# Fitting a nanobody to an acyl carrier protein

An acidic protein surface poses an awkward problem: its carboxylates are well solvated, and a binder that covers them must replace the water it displaces. On the Act minimal PKS acyl carrier protein from Streptomyces, such groups lie among exposed aliphatic side chains, so polar and nonpolar needs had to be met side by side. The structures and binding changes described here were all predicted by computation, and none was confirmed by measurement.

Target: MAEFGQAELEEIMRQSMGEDEPVDLSAQDTRTFEELGYDSLAVLEVVNRIARTYEVQLPEEELAEVKTPIGLLAFVKERLRAAA

Starting nanobody: QVQLVESGGGLVQAGGSLRLSCAVSGRIPSGYLPGWFRQAPGKEREFVATISWRSGRTLYADSVKGRFTISRDTAKNMVFLQMNSLKIEDTALYYCAVLVFVAVGDDYFSYTVDYWGQGTQVTVSS

A model of the two together, with the target as the first chain:
């Protein structure tokens, strides 16, 4: 299974918005997807790409509180650890 | 408050083309997208296409992919649906809509539609 981290999330986010839009998150970035210009289709594509690539289930009710990319990173990393 | 007014519907022969327009009054809320839905007689309203207001990224229903093109003009606050190669089964009342996707994993998605237009009739004859 490929390792998932901030670099991998940034690439997925870049692809979701268009490859001309660089993504550069700080480790403690507090900006939401909305503040970064991601509409709900873009967020859906990010989540779906992660779920497929890393074979992880990301249930809607648990994702409802995740508004930031750094929050999503932490959430996915924890689910991958729990599944190991 | 967002208001949506569709135009451009009508009668067209199979194989023909129509262009629908949607005038958007107000500002589309952050995270939301404009799109098109349709409802054939006796059927439930179904998704047709949506476009990201900012990026222009699109999503289409499989039944219309390759034949329909959604576009928008952010300066004029307009959304369009170019319908080519029309089939009899495309006959429906077409609605402009403003929707938000609810993210789910495993290739599932759902959406909520917060605003609907009144609809414009498209009738495709043989």
């Amino acid at each position: 299974m490929a390792e998932f981290g901030q670099a991998e999330l940034e690439e997925i986010m870049r692809q979701s918005m268009g490859e001309d839009e660089p993504v550069d998150l700080s480790a403690q970035d507090t900006r939401t997807f909305e503040e970064l210009g991601y509409d709900s289709l873009a967020v859906l594509e990010v989540v779906n790409r992660i779920a497929r690539t890393y074979e992880v289930q990301l249930p809607e009710e648990e994702l409802a509180e995740v508004k930031t990319p750094i929050g999503l990173l932490a959430f996915v990393k924890e689910r991958l650890r729990a599944a190991a | 408050q967002v208001q949506l007014v569709e135009s451009g519907g009508g009668l067209v022969q199979a194989g023909g083309s129509l262009r629908l327009s949607c005038a958007v009054s107000g500002r589309i809320p952050s995270g939301y997208l404009p799109g098109w839905f349709r409802q054939a007689p006796g059927k439930e309203r179904e998704f047709v296409a949506t476009i990201s207001w900012r990026s222009g990224r699109t999503l289409y229903a499989d039944s219309v992919k390759g034949r329909f093109t959604i576009s928008r003009d952010t300066a004029k606050n307009m959304v369009f649906l170019q319908m080519n190669s029309l089939k009899i089964e495309d006959t429906a009342l077409y609605y402009c809509a403003v929707l938000v996707f609810v993210a789910v994993g495993d290739d599932y998605f759902s959406y909520t539609v917060d605003y609907w237009g009144q609809g414009t009739q498209v009738t495709v004859s043989s």

Numbering is sequential along each chain, not by an antibody scheme. Replacements are always in the nanobody, and each design was built on and compared with the incumbent, the best design up to that point.

## S110H

S110, in CDR3, had no stable contact with the target. The S110H variant gave roughly unchanged predicted affinity, and the starting design stayed. Histidine found no partner either, which probably explains the indifference, although nanobody R57 stopped packing against target E45.

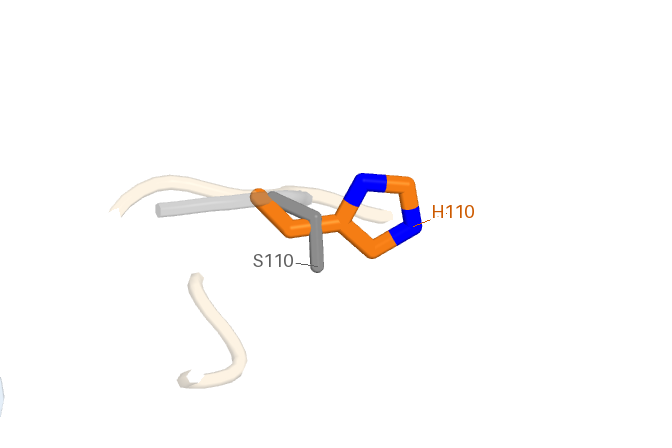
S110H, with the old side chain gray and the new one orange; target residues, blue in these close-ups, are too distant to appear here. In every panel, a dashed line is a polar contact in that particular model; the text goes by what most predictions agree on, which may be fewer bonds.

## F101Y

F101, in CDR3, lay against target S40, L41 and L44, with a backbone hydrogen bond to S40. Predicted binding with F101Y worsened, and it was dropped. No reliable pose emerged, but a hydroxyl would plausibly be costly to bury beside those leucines.

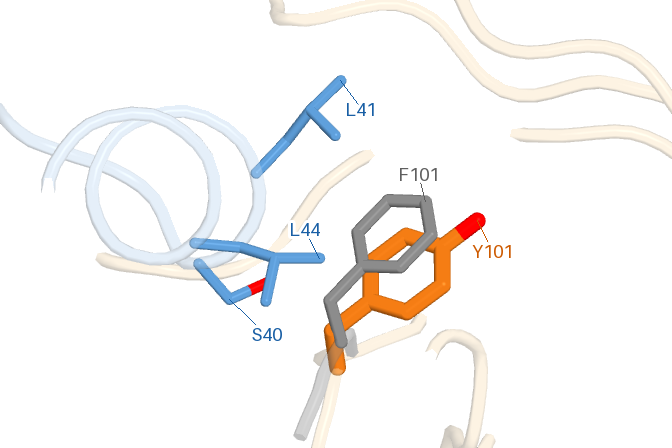
F101Y beside target S40, L41 and L44.

## S30R+A103F+D106E+S110D

S30, in CDR1, rested on target E34. In CDR3, A103 grazed target L44 and E60, while D106 and S110 had no steady partners. Predicted affinity for this variant stayed about the same, so the incumbent stood. F103 packed against target E60 and E106 hydrogen-bonded to target Q57, but R30 only brushed E34 and D110 stayed free. Small gains and losses may have cancelled.

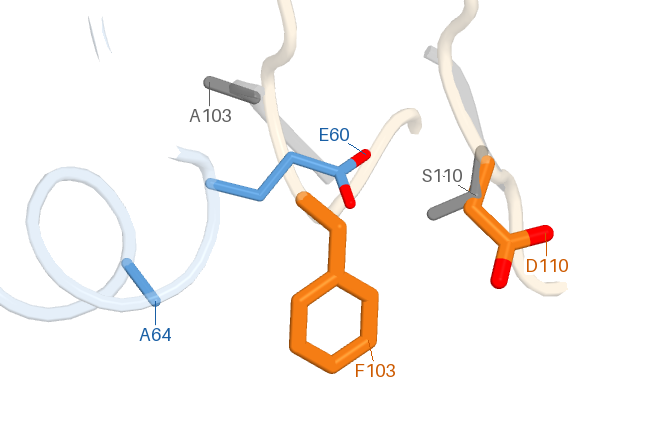
A103F and S110D near target E60 and A64, with the old binder laid onto the new pose.

## G31Y

G31, in CDR1, held target S40 through backbone hydrogen bonds. For the G31Y variant, the modelled interface bound better, and it became the incumbent. Tyrosine kept those bonds and spread across target E34, Y38, D39, S40 and V43. Elsewhere, nanobody A103 gained packing on target V47, while R57 lost it on target S16. The ring probably covered surface that glycine had left bare, without disturbing the main chain.

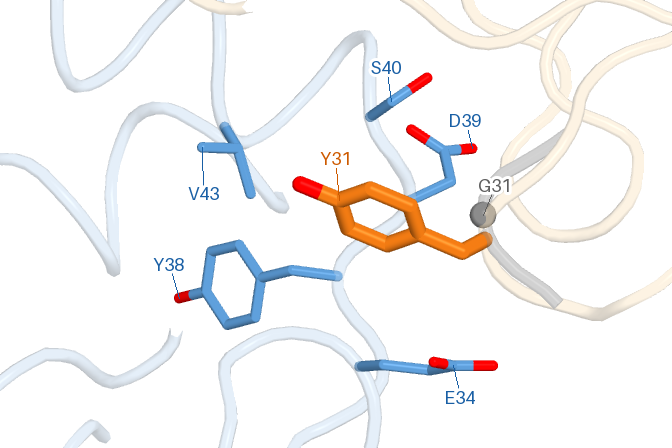
G31Y among target E34, Y38, D39, S40 and V43.

## S30Y+R54P+L59N+A103L

S30 now hydrogen-bonded to target E34, and A103 lay against V47. In CDR2, R54 skimmed target G37 and L59 packed on L41. The variant showed a large loss of predicted affinity and was discarded. It could not be placed with confidence. Asparagine is a poor partner for a leucine, and proline could have distorted CDR2, but neither was tested alone.

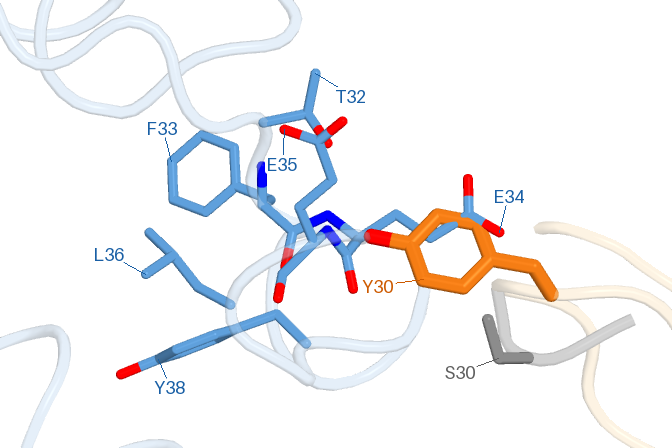
S30Y near target F33, E34, E35 and Y38, with the variant laid onto the earlier design's pose.

## L33Y+G105E+Y108R

L33, in CDR1, lay over target D39 and L41. In CDR3, G105 made a main-chain hydrogen bond with target L58, and Y108 just reached L44. Binding with these replacements was predicted to worsen, and they were not kept. Y33 retained its packing and added a hydrogen bond to D39, but E105 and R108 held nothing steadily. Among other shifts, nanobody F101 came off target L44. Losing that contact and the L58 bond may have outweighed the additions.

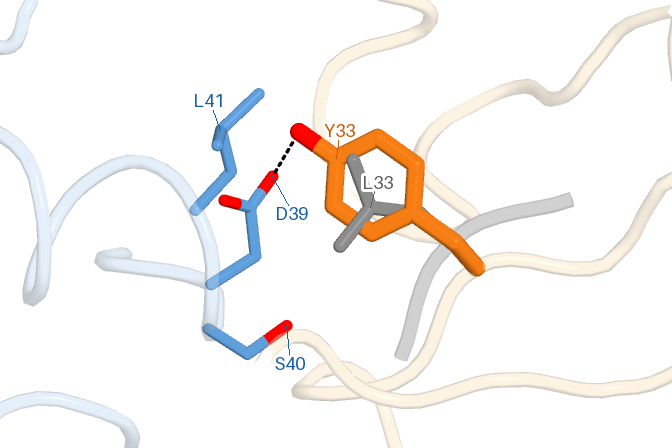
L33Y beside target D39, S40 and L41.

## L33K

Here L33, the neighbour of target D39 and L41, was replaced alone. Predicted affinity for the L33K variant fell steeply, leaving the incumbent in place. There was no trustworthy pose to inspect. Lysine might seem a natural partner for D39, but burying its charge beside L41 probably cost more than a salt bridge could repay.

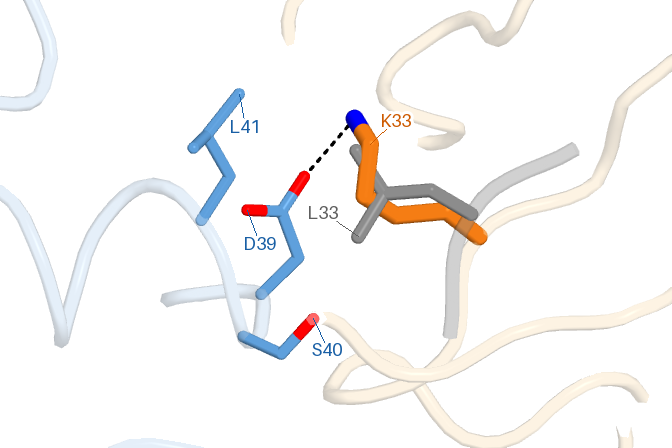
L33K beside target D39, S40 and L41.

## Y32E+L33V+V100R+S110H

Y32 had no settled contact, L33 covered target D39 and L41, and V100 and S110 lightly touched target S40 and E60, respectively. For this variant, the interface was computed to bind better, and all four replacements were carried forward.

H110 packed against E60 and hydrogen-bonded to it, and nanobody R57 regained its packing on target S16. V33 kept only D39, while E32 and R100 merely brushed D39 and S40. The histidine contact is a tempting explanation, but S110H alone had made no predicted difference in the starting design, so the credit cannot be assigned.

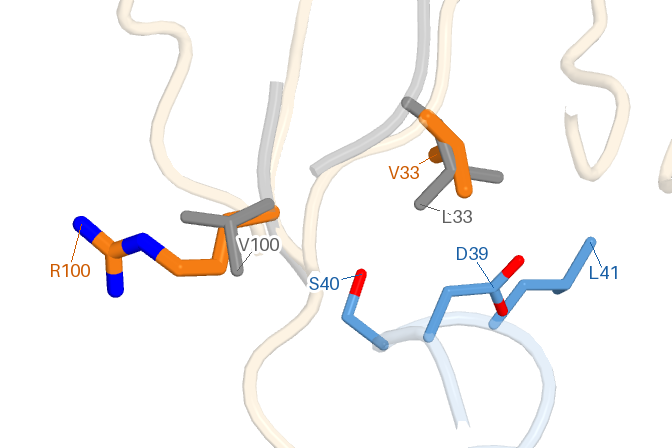
L33V and V100R near target D39, S40 and L41.

## Y31L+S52D+G105W

Y31 covered target E34, D39, S40 and V43. S52, in CDR2, hydrogen-bonded to target D39, and G105 lay loosely by target V47, N48, A51 and L58. This variant suffered a large predicted loss of affinity and was set aside. With no dependable pose, the causes are conjecture: D52 would face another carboxylate, leucine would cover less than tyrosine, and tryptophan might not fit at 105.

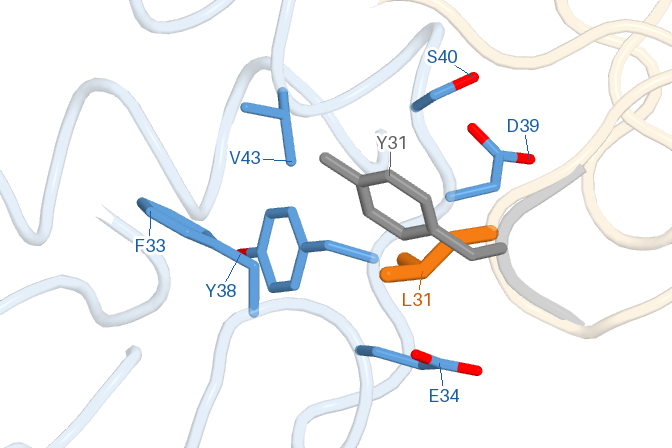
Y31L near target E34, Y38, D39, S40 and V43, with the variant laid onto the earlier design's pose.

## R54N+V104Y+H110N

R54 packed on target M17 and formed a salt bridge with E19. V104 and H110 both leaned on target E60, the histidine also hydrogen-bonding to it. Predicted binding with these replacements roughly held, and the incumbent remained. Y104 and N110 reproduced the E60 contacts, whereas N54 lost its partners and nanobody R57 slipped off target S16. The R54 salt bridge was apparently dispensable in this combination, perhaps because it was exposed to solvent.

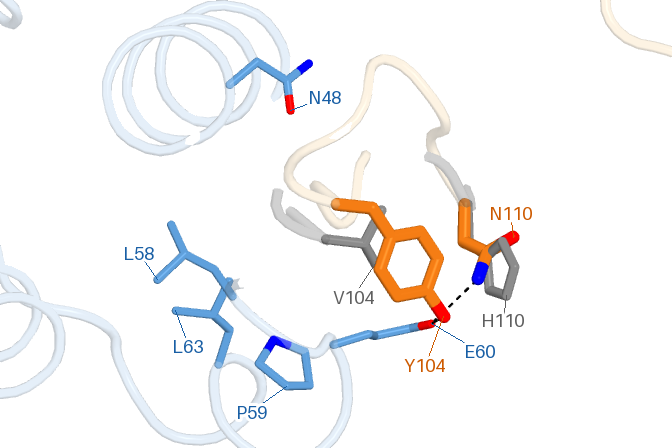
V104Y and H110N near target N48, L58, P59, E60 and L63.

## S30T+S55I+L99R+G105T

S30 hydrogen-bonded to target E34. The others made only glancing contacts: S55 with target M17, L99 with S40, and G105 with V47, N48, A51 and L58. Predicted affinity for the variant went down sharply, and it was rejected.

I55 packed on M17 and R99 still grazed S40, but T30 touched E34 without the hydrogen bond, and T105 disengaged. Nanobody R57 shifted its packing from target S16 to E45, L59 left target L41, and V104 left E60. Such scattered losses suggest that the loops sat differently.

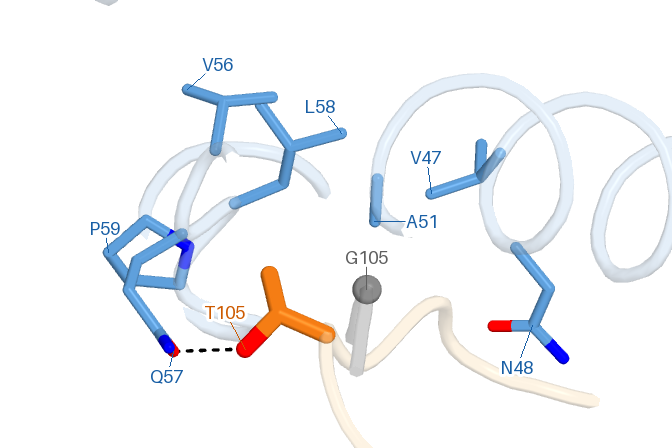
G105T near target V47, N48, A51 and L58.

## S52D+R54I+S55V+R57I

In CDR2, S52 hydrogen-bonded to target D39, R54 engaged M17 and E19, and S55 brushed M17. R57 packed on target S16, bonded to its backbone and paired with E45, despite the like charge of target R49 nearby. For this variant, the interface was predicted to bind far worse, so nothing was retained. No convincing pose was found. Removing both arginines while adding an aspartate probably left the loop poorly matched to an acidic surface.

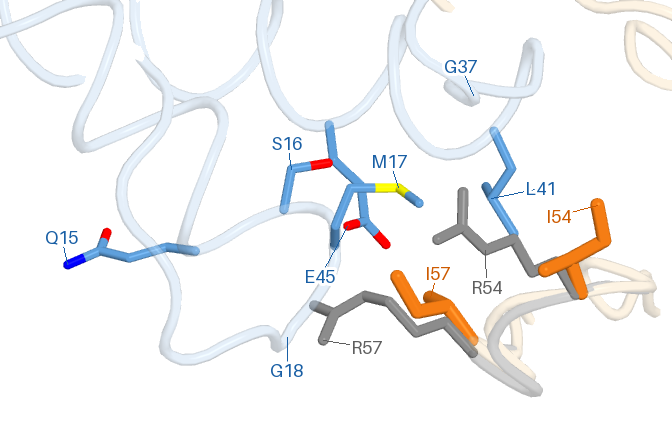
R57I and R54I near target S16, M17, L41 and E45, with the variant laid onto the earlier design's pose.

## V102L+V104A+F109Y

In CDR3, V102 and V104 sat against target E60, and F109 against L44. The variant brought a gain in predicted affinity and became the incumbent. Each new residue kept its predecessor's partner, while nanobody A103 lost its packing on target V47 and H110 its hydrogen bond to E60. These contacts do not explain the gain; a subtler improvement in fit is possible.

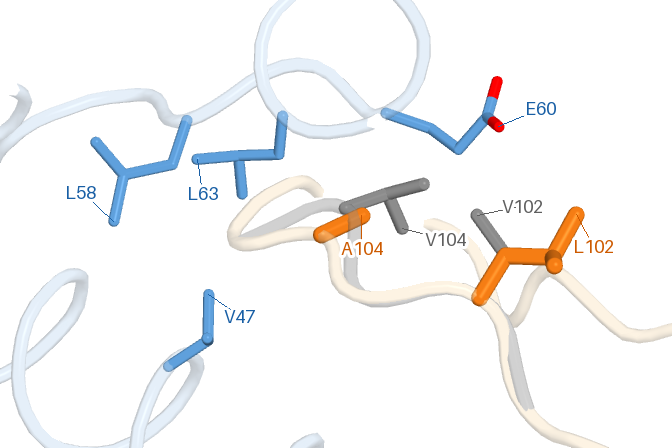
V104A and V102L near target V47, L58, E60 and L63.

## Y31W+T50R+A103H+H110F

Y31 spanned target E34, Y38, D39, S40 and V43, and T50, in CDR2, packed on L41. A103 skimmed target V43, V47, E60 and L63, while H110 rested on E60. Modelled binding with these replacements worsened greatly, and the incumbent stood.

W31 preserved the tyrosine's contacts, and R50 added a salt bridge to target E45. However, H103 made only marginal contact, F110 made none that lasted, nanobody L59 left target L41, and L102 and A104 left E60. Bulkier side chains may have displaced well-seated neighbours.

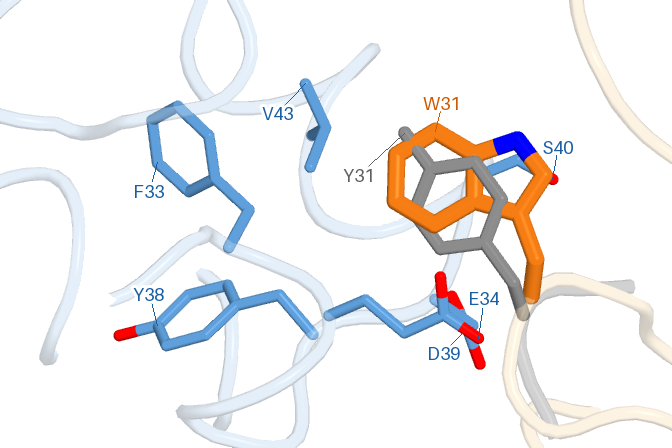
Y31W among target E34, Y38, D39, S40 and V43.

## Y31P+A103V+G105S+Y109R

Y31 and A103 sat as before, G105 made its main-chain bond with target L58, and Y109 packed on L44. Predicted affinity for this variant dropped heavily, and it was not adopted.

P31 kept the backbone bonds to target S40 but uncovered E34, Y38 and V43. R109 abandoned L44, and nanobody H110 came off E60. V103 gained target V43 and V47, S105 added contacts with L58, and nanobody Y108 reached L44 and N48. These additions apparently could not offset the lost aromatic packing.

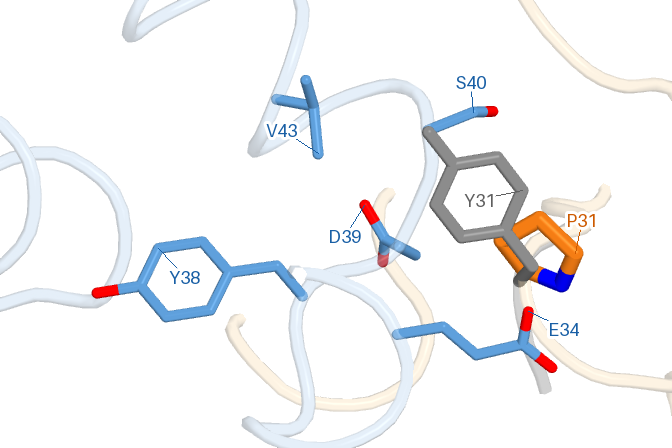
Y31P among target E34, Y38, D39, S40 and V43.

## A103R

A103 lay at the edge of contact with target V43, V47, E60 and L63. For the A103R variant, the predicted interface bound worse, and the incumbent was kept. Arginine packed on E60 without forming a salt bridge. Nanobody H110 regained its hydrogen bond to E60 and A104 moved onto target L44, but L102 and A104 lost E60, and G105 lost its bond with L58. Accommodating the long, charged side chain probably unseated this part of CDR3.

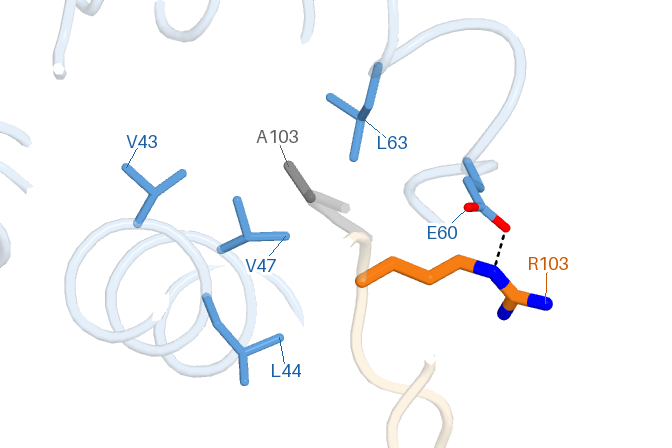
A103R near target V43, L44, V47, E60 and L63.

## What the target wants from a binder

The best design overall carried G31Y+Y32E+L33V+V100R+V102L+V104A+F109Y+S110H. It had a confidently modelled interface and was predicted to bind far better than the start.

Final nanobody: QVQLVESGGGLVQAGGSLRLSCAVSGRIPSYEVPGWFRQAPGKEREFVATISWRSGRTLYADSVKGRFTISRDTAKNMVFLQMNSLKIEDTALYYCAVLRFLAAGDDYYHYTVDYWGQGTQVTVSS

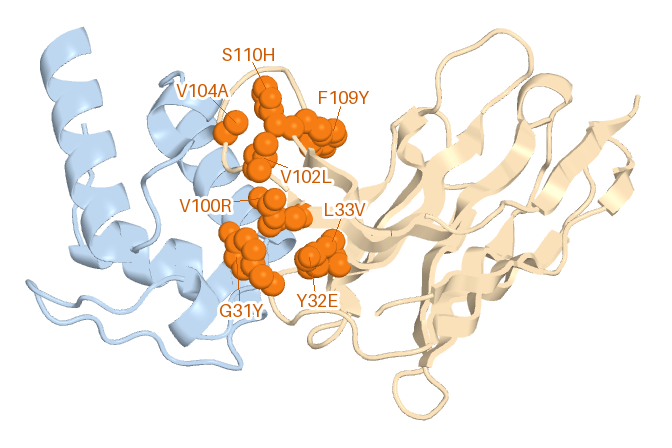
The final complex, with the target pale blue, the nanobody pale orange and side chains that differ from the start as orange spheres.

The predictions favored aromatic packing around target S40, with backbone hydrogen bonds to that serine from nanobody positions 31 and 101. Tyrosine at 31 was the only single replacement predicted to improve binding, while 101 preferred phenylalanine to tyrosine. Target L41 and L44 were covered by the largely nonpolar surfaces of nanobody T50, L59, F101 and Y109, and an aliphatic residue at 33 lay against target D39.

The favored designs also kept a hydroxyl at nanobody position 52 for target D39, arginine at 57 for target E45, and glycine at 105 for main-chain pairing with target L58, though none of these was varied alone. Nanobody L102, A104 and H110 packed around target E60.

The predictions argued against lysine at 33, arginine at 103 and, less directly, aspartate at 52. Even on this acidic target, added positive charge was no dependable route to better predicted binding, and new contacts were best avoided when they came at the expense of existing packing.